Side-chain substitutions in a minibinder against gamma-glutamylcyclotransferase

The starting design is a 67-residue minibinder with three helices, set against gamma-glutamylcyclotransferase from Oceanospirillales. Its third helix and C-terminal tail make most of the interface, lying largely against the target's loops.

Target sequence: MAKQHWIFGYGSLICADSRSRTGVTGEALAVEVDGLERSWNVALADADLSVVGIRQRQGQQAGGMLFPVEEDQLPLFDAREKEYLRVELASQNIKSLGNEALPEGHFWVYLPPEQTSPHPIAQSYLDVILHGCLQEGEAFARHFLKFTHDWKERLDDRQQPLYPRALKPQQQEQWLPKIDSLLTQLRS

Starting binder sequence: MTDEEIMALTDALLEAAEAMEDAGASHSELRRFFRRYQRFIRRYYDFIRRYSRKLAFWYLDYMYGPP

Backbone model:
Amino acid sequence: MAKQHWIFGYGSLICADSRSRTGVTGEALAVEVDGLERSWNVALADADLSVVGIRQRQGQQAGGMLFPVEEDQLPLFDAREKEYLRVELASQNIKSLGNEALPEGHFWVYLPPEQTSPHPIAQSYLDVILHGCLQEGEAFARHFLKFTHDWKERLDDRQQPLYPRALKPQQQEQWLPKIDSLLTQLRS
Amino acid sequence: MTDEEIMALTDALLEAAEAMEDAGASHSELRRFFRRYQRFIRRYYDFIRRYSRKLAFWYLDYMYGPP
């Protein structure tokens, strides 16, 4: 029987809504991967904005969501991540952050091309990611902030969000107070 | 194209993309929409990004966005 495929989501794919709009997926698990470092190093919008990237870095770790995909759904994720290289992760480097045992299968991550970005972070994009983290729990959201590197100034686009899948006004009303509370962590 | 023509098409594309998003279009459907107009967007990208930062962001996110 073919082994189960899993994708490690470290940015927008932390969010269930983002995964569901890309393809059919199963229930995600919160995990930490040794040897990966998340950073605001990827330029988007022709180098006007920074988005999250990930890179291989011995001694570092990154938390994210590991979600199962059937083999026939992988092309949909590959098409979404066309500019990225899909790389297999060694299972011994992955640990569950919840109560679940790590499943068996092939574990994948999408690595961006090596780059740096000096640009600000769209607040609407960060809000979506932190909202996704909060669906897993406050500790997971704090882990995201702690283990993400190269923080930039934030462009406050909350009144007219630039990000396509930005939080709707009702979601902003519900979640922005908590998100702002979490963001005080960056001052320390 | 004239500046007015570029602005009009840019506005129309963003309006259409927003309507697709509101209707629940998949990521691949929106990517296909932006791919259809990729030649226009790339040819006039410097103008478009100054005129409509939102369309520029949507295009780049659906075509090249991060995981």
């Amino acid at each position: 029987m073919a082994k189960q495929h899993w994708i490690f989501g470290y940015g927008s794919l932390i969010c269930a809504d983002s995964r569901s709009r890309t393809g059919v997926t199963g229930e995600a698990l919160a995990v930490e991967v040794d040897g990966l470092e998340r950073s605001w190093n990827v330029a988007l919008a022709d180098a006007d904005l920074s988005v999250v990237g990930i890179r291989q870095r011995q001694g570092q770790q990154a938390g994210g969501m590991l979600f199962p995909v059937e083999e026939d759904q992988l092309p949909l994720f590959d098409a979404r991540e066309k500019e990225y290289l899909r790389v297999e992760l060694a299972s011994q480097n992955i640990k569950s952050l919840g109560n679940e045992a790590l499943p068996e299968g092939h574990f994948w991550v999408y690595l961006p091309p090596e780059q740096t970005s000096p640009h600000p972070i769209a607040q609407s994009y960060l809000d979506v990611i932190l909202h996704g983290c909060l669906q897993e729990g406050e500790a997971f959201a704090r882990h995201f902030l702690k283990f993400t590197h190269d923080w930039k100034e934030r462009l406050d686009d909350r009144q007219q969000p630039l990000y396509p899948r930005a939080l709707k006004p009702q979601q902003q009303e519900q979640w922005l107070p908590k998100i702002d509370s979490l963001l005080t962590q960056l001052r320390s | 194209m004239t500046d007015e023509e570029i602005m009009a098409l840019t506005d129309a594309l963003l309006e259409a993309a927003e309507a697709m998003e509101d209707a629940g279009a998949s990521h691949s459907e929106l990517r296909r929409f932006f791919r259809r107009y990729q030649r226009f967007i790339r040819r006039y990208y410097d103008f478009i990004r100054r005129y409509s930062r939102k369309l520029a962001f949507w295009y780049l996110d659906y075509m090249y966005g991060p995981p």

On binder helix 3, Phe57 sits among the target's Leu44, Leu49, Leu162 and Tyr163, while Trp58, Asp61 and Tyr62 gather around target Pro164. On helix 2, Tyr45 and Arg49 face an acidic patch formed by target Asp46 and Asp48. The binder's Glu21 and His27 meet target Arg21, and its tail reaches target Ser12. All structures here are models, and the effects on binding are estimates that no experiment has tested.

Each design is compared with the parent sequence, meaning the best one up to that point.

1. Q: What does Arg53Gln, in helix 3, do to the starting design? A: Predicted affinity increases greatly. Arginine only rests against target Leu162, whereas glutamine keeps that contact and adds a hydrogen bond to the backbone of target Ala47. A neutral amide seems well suited to reaching a polar backbone beside a hydrophobic side chain. This design becomes the parent sequence.

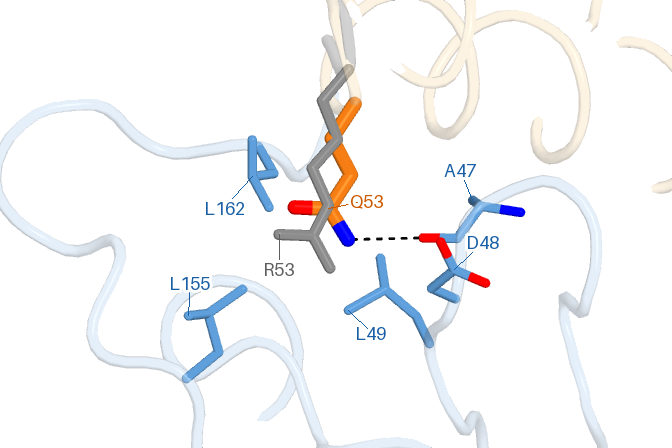
Arg53Gln near target Ala47, Leu49 and Leu162, with the old side chain gray, the new one orange and target residues blue. Only one of the repeated predictions is pictured each time, with dashes for its possible hydrogen bonds; the description keeps to bonds found in a majority of the models.

2. Q: How does Gln53Glu fare at the same position? A: Predicted affinity decreases. Despite its similar shape, glutamate loses the bond to target Ala47 and only grazes target Leu162. It lacks the amide's hydrogen-bond donor and brings negative charge near an acidic loop, either of which could be responsible. Gln53 stays.

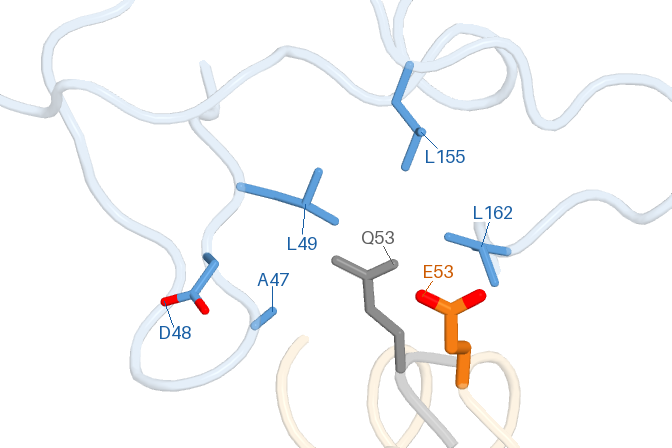
Gln53Glu with target Ala47, Asp48 and Leu162.

3. Q: What follows from Gln53Leu/Trp58Met, both in helix 3? A: There is a large decrease in predicted affinity. In the parent sequence, Gln53 bonds to the backbone of target Ala47, and Trp58 bonds to that of target Leu162 while covering Pro164. Neither new side chain can donate a hydrogen bond. However, this design cannot be placed reliably on the target, so its contacts are unknown, and the effects of the two substitutions are not separated.

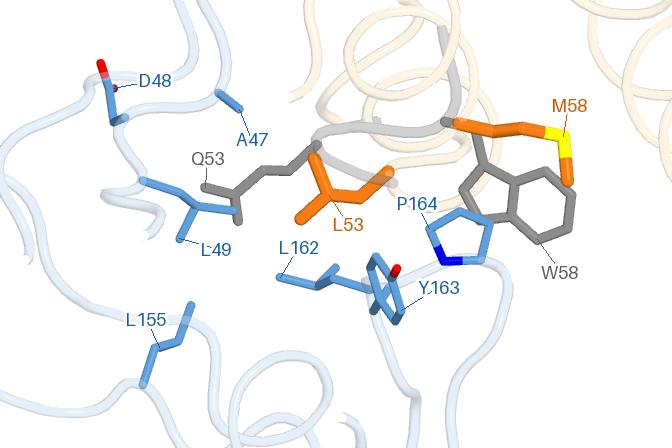
Gln53Leu/Trp58Met with target Ala47, Leu162 and Pro164.

4. Q: How does Tyr62Glu/Tyr64Lys, at the end of helix 3, compare? A: Predicted affinity decreases. The tyrosines lie against target Pro164 and Glu83, respectively. Their replacements form salt bridges, Glu62 with target Arg80 and Arg165, and Lys64 with target Asp46. Meanwhile, binder Gln53, Trp58 and Pro67 lose hydrogen bonds to the target backbone, suggesting that the new charge pairs come at the expense of the overall fit.

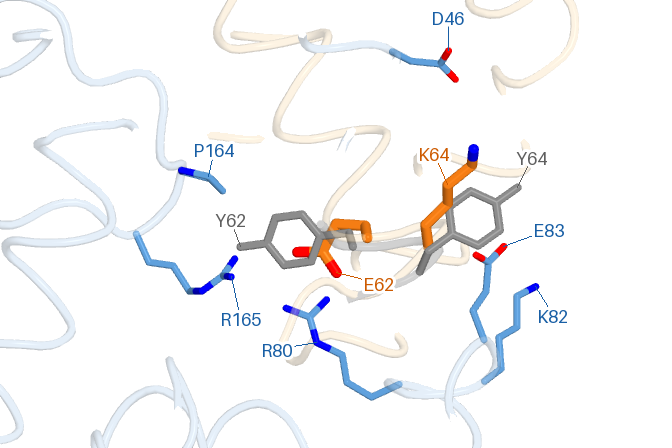
Tyr62Glu/Tyr64Lys with target Asp46, Arg80, Glu83, Pro164 and Arg165.

5. Q: What happens with Asp61Ala/Pro66Asn, in helix 3 and the tail? A: Predicted affinity increases sharply. Ala61 gives up aspartate's salt bridge to target Arg165. Where Pro66 leans on target Val51, Asn66 hydrogen-bonds to target Tyr163 and Arg165 and uses its backbone to bond to Ser12 and Arg80. This polar network plausibly anchors the tail, though neither substitution can be credited alone. Both enter the parent sequence.

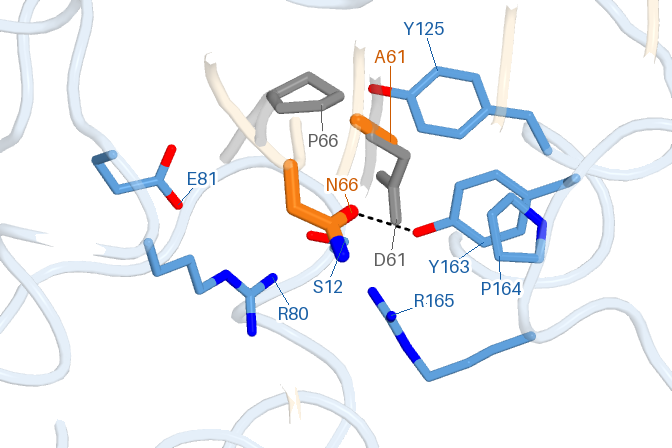
Asp61Ala/Pro66Asn with target Ser12, Arg80, Tyr163 and Arg165.

6. Q: What is the effect of Gln53Asn? A: Predicted affinity decreases steeply. Asparagine makes no bond to target Ala47 and scarcely reaches Leu162, and binder Ala56 and Phe57 lose contact with target Ala47 and Val51, respectively. The amide is the same but the chain is one carbon shorter, so reach appears to matter.

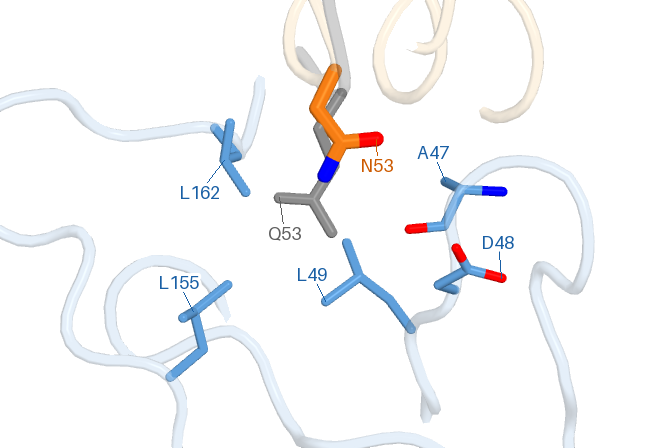
Gln53Asn with target Ala47, Leu49 and Leu162.

7. Q: What about Ala25Glu, in the loop between helices 1 and 2? A: The result is a large decrease in predicted affinity. Alanine lightly brushes target Arg21, and glutamate finds no stable partner. Elsewhere, binder Asn66 loses its backbone bond to target Arg80, but the contacts do not readily explain so large an effect.

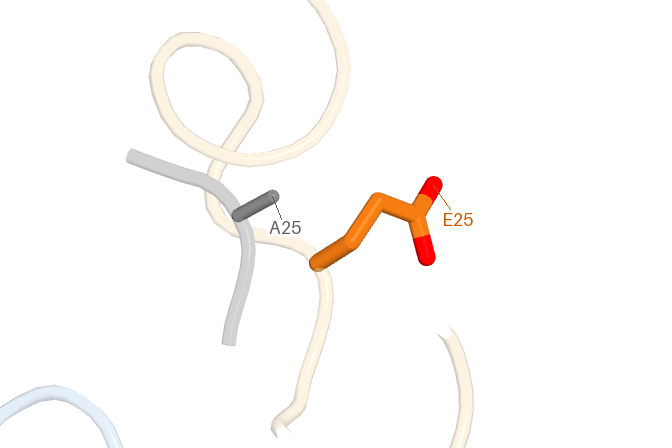
Ala25Glu, with no target residue near enough to be drawn.

8. Q: How does Gln53His/Asn66Arg perform? A: Predicted affinity decreases greatly. Histidine preserves glutamine's contacts with target Ala47 and Leu162. Arg66 abandons the asparagine's hydrogen-bond network, instead touching target Leu44 and pairing with Glu83. The contacts point to the tail as the likelier cause, although histidine is not tested alone.

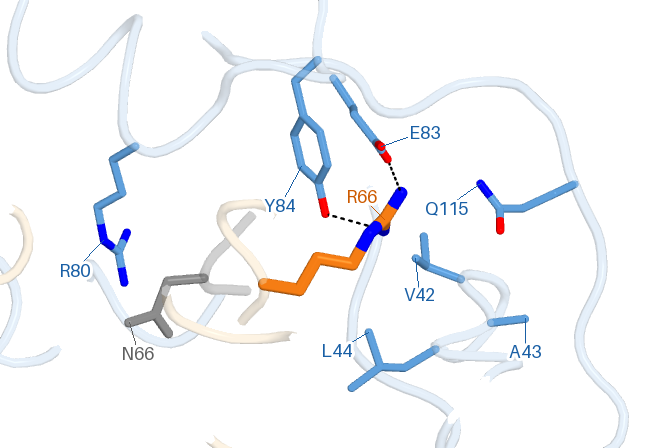
Asn66Arg with target Leu44, Arg80 and Glu83.

9. Q: What comes of Arg31Tyr/Trp58Leu, in helices 2 and 3? A: Predicted affinity decreases sharply. In the parent sequence, Arg31 touches target Ala79, and Trp58 engages target Leu162 and Pro164. The new design has no dependable modeled placement from which to read contacts. Design 3 also replaces Trp58 and behaves this way, hinting that the broad ring and its hydrogen-bond donor matter.

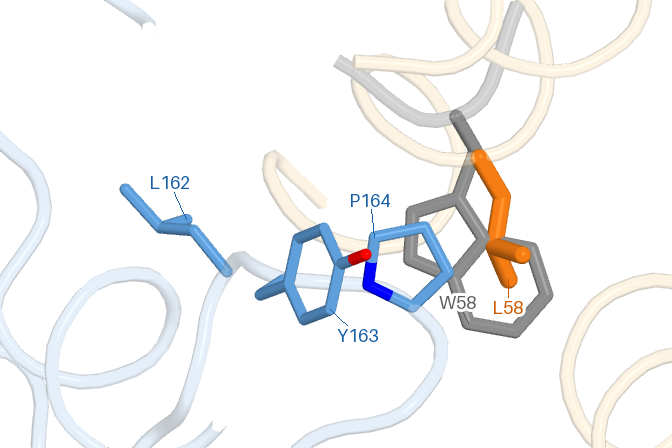
Trp58Leu with target Leu162, Tyr163 and Pro164.

10. Q: What does Tyr45Arg do in helix 2? A: Predicted affinity increases. Tyrosine contacts and hydrogen-bonds to target Asp46, which arginine hardly touches. The benefit may be indirect, since binder Arg49 gains a salt bridge to target Asp48 and binder Gly65 gains a backbone bond to target Arg80. Arg45 joins the parent sequence.

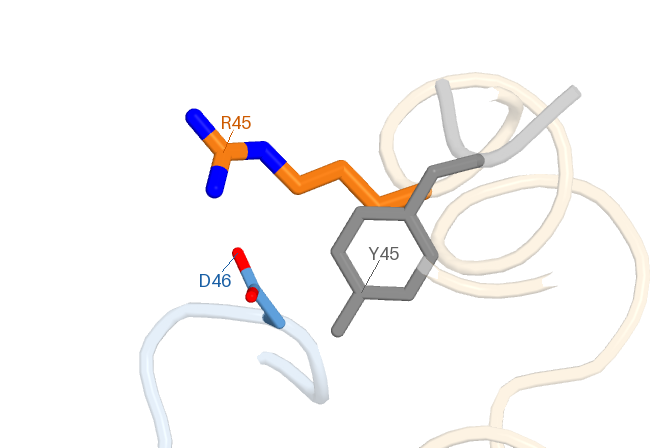
Tyr45Arg beside target Asp46.

11. Q: How does Ala56Asn, in helix 3, turn out? A: It decreases predicted affinity. Alanine rests against target Ala47, and asparagine adds contact with target Asp46, including a bond to its backbone. However, binder Gly65 and Pro67 lose backbone bonds to target Arg80 and Gly11. The larger side chain may shift how the binder sits, outweighing its local gain.

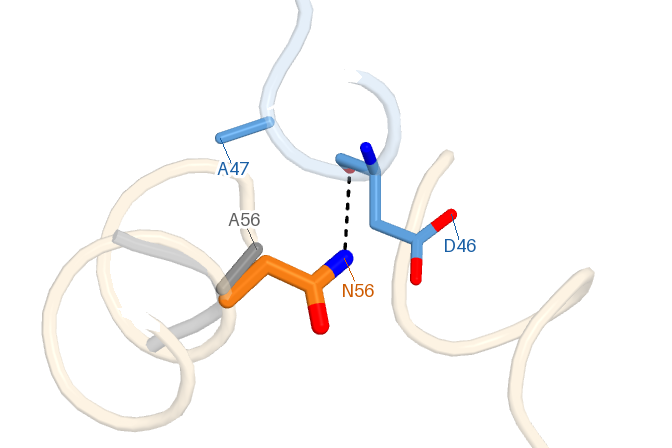
Ala56Asn beside target Asp46 and Ala47.

12. Q: What is the outcome of Tyr62Ile? A: Predicted affinity is about the same. The ring's contact with target Pro164 disappears, and isoleucine only skims target Arg165, while binder Asn66 gains contact with target Tyr125. An aromatic ring seems dispensable here, but the parent sequence retains Tyr62.

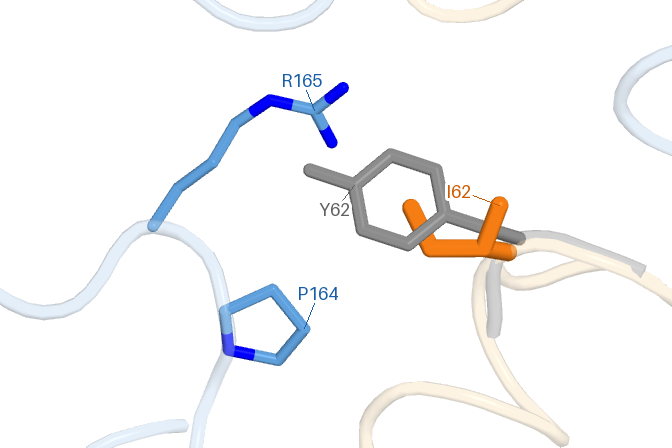
Tyr62Ile with target Pro164 and Arg165.

13. Q: How does Arg45Ile compare with the parent sequence? A: Predicted affinity holds steady. Isoleucine sits more closely against target Asp46 than arginine does, and binder Arg49 gains a salt bridge to that aspartate. Because an uncharged residue serves equally well, the gain in design 10 may owe more to removing tyrosine than to adding charge. Arg45 is kept.

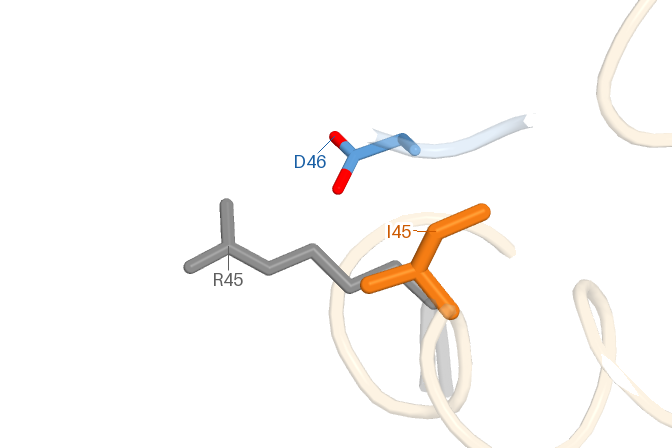
Arg45Ile beside target Asp46.

14. Q: What happens with Arg49Tyr, one turn along helix 2? A: Predicted affinity decreases. Tyrosine still touches target Asp46 but loses arginine's contact and salt bridge with target Asp48. This position probably does benefit from a positive charge facing the acidic patch.

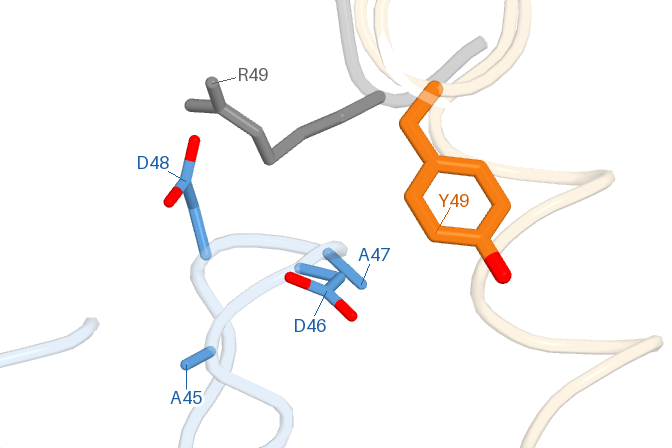
Arg49Tyr with target Asp46 and Asp48.

15. Q: What does Gln53Phe bring? A: It brings a large decrease in predicted affinity. The ring lies against target Ala47, Leu49 and Leu162, the same neighbors glutamine has, but cannot hydrogen-bond to the Ala47 backbone. Hydrophobic contact apparently does not replace that bond.

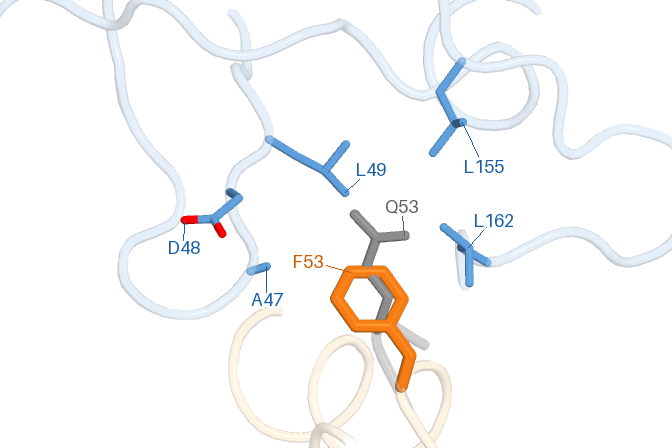
Gln53Phe with target Ala47, Leu49 and Leu162.

16. Q: How does Asn66Tyr fare in the tail? A: There is little change in predicted affinity. Asparagine's hydrogen bonds to target Tyr125 and Tyr163 are lost. Tyrosine instead spreads against target Ser12, Arg80, Tyr163, Pro164 and Arg165, with bonds to the backbones of Arg80 and Pro164. Unlike Arg66, it stays at the same site, where broader packing may compensate. Asn66 remains.

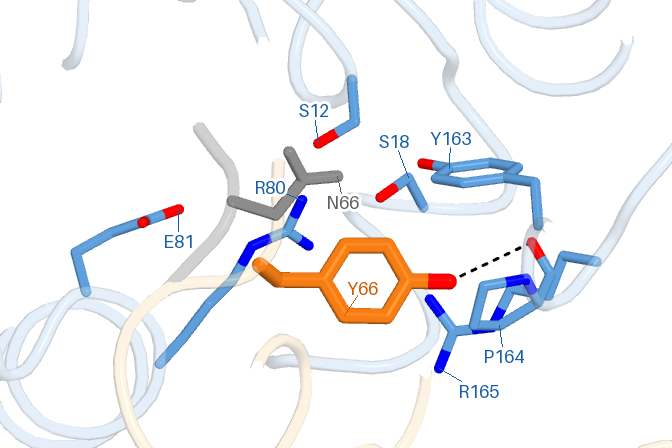
Asn66Tyr with target Ser12, Arg80, Tyr163, Pro164 and Arg165.

17. Q: What does Arg31Tyr do on its own? A: Predicted affinity is essentially unchanged. A faint contact with target Ala79 gives way to packing against target Lys82, and the parent sequence keeps Arg31. This tolerance suggests that Trp58Leu is the main problem in design 9, although the parent sequence there differs at position 45.

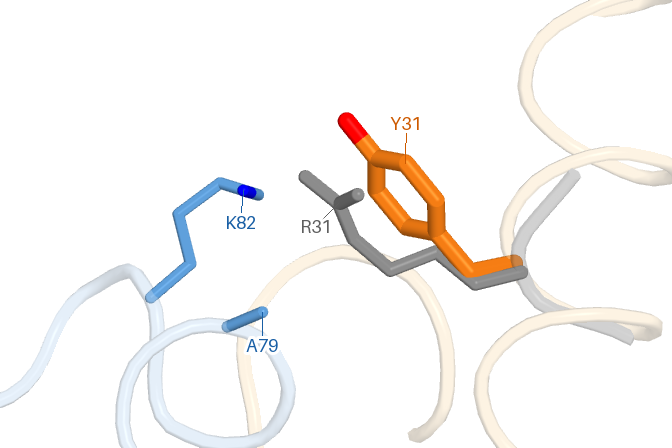
Arg31Tyr with target Ala79 and Lys82.

18. Q: What does Gln53Leu do on its own? A: Predicted affinity decreases greatly. Leucine touches target Ala47 and Leu162, but loses the backbone hydrogen bond and the contact with target Leu49. As with phenylalanine, a nonpolar side chain seems unable to do glutamine's job. This substitution could therefore account for much of the loss in design 3.

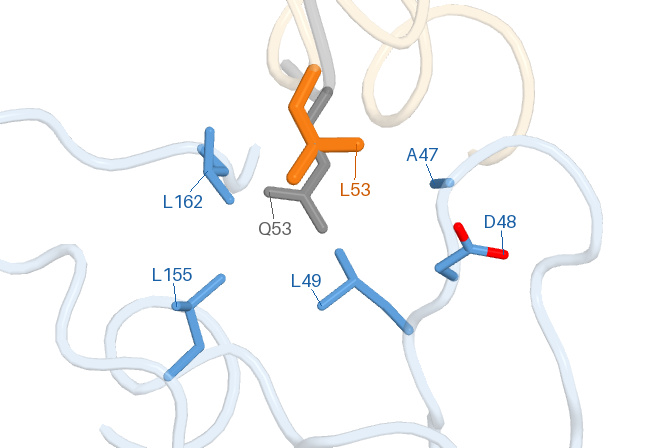
Gln53Leu with target Ala47, Leu49 and Leu162.

The best overall is design 10, which carries Tyr45Arg/Arg53Gln/Asp61Ala/Pro66Asn. Its predicted affinity is far above that of the starting design, and its interface is modeled with confidence.

Final binder sequence: MTDEEIMALTDALLEAAEAMEDAGASHSELRRFFRRYQRFIRRYRDFIRRYSQKLAFWYLAYMYGNP

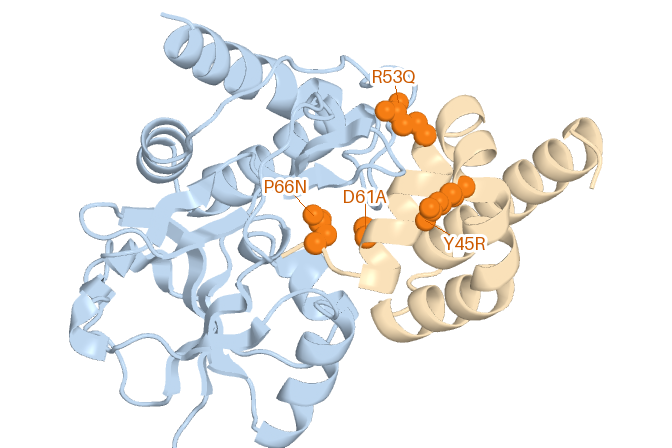
The final complex, with the target pale blue, the binder pale orange and the side chains that differ from the start as orange spheres.

Against this target, the predictions favor a hydrophobic helix face supported by hydrogen bonds to the target's loop backbones. The clearest preference is glutamine at binder position 53, long enough to bond to target Ala47 while lying against Leu49 and Leu162. Trp58 appears worth preserving beside target Leu162 and Pro164. Binder Phe57, Leu60 and Pro67 supply much of the remaining modeled packing, and Glu21 and His27 hold target Arg21, though none of these is varied.

The predictions also favor a positive side chain at binder position 49 for target Asp48, and a small one at 56. With Ala61 present, either asparagine or tyrosine at 66 suits the site around target Ser12, Arg80 and Tyr163. Arginine or isoleucine is preferred to tyrosine at binder position 45, while 31 tolerates tyrosine and 62 tolerates isoleucine.

They disfavor charged, shorter or purely hydrophobic side chains at binder position 53, glutamate at 25, the Glu62/Lys64 pair and probably arginine at 66. A new salt bridge or hydrogen bond is best judged together with the contacts that disappear elsewhere.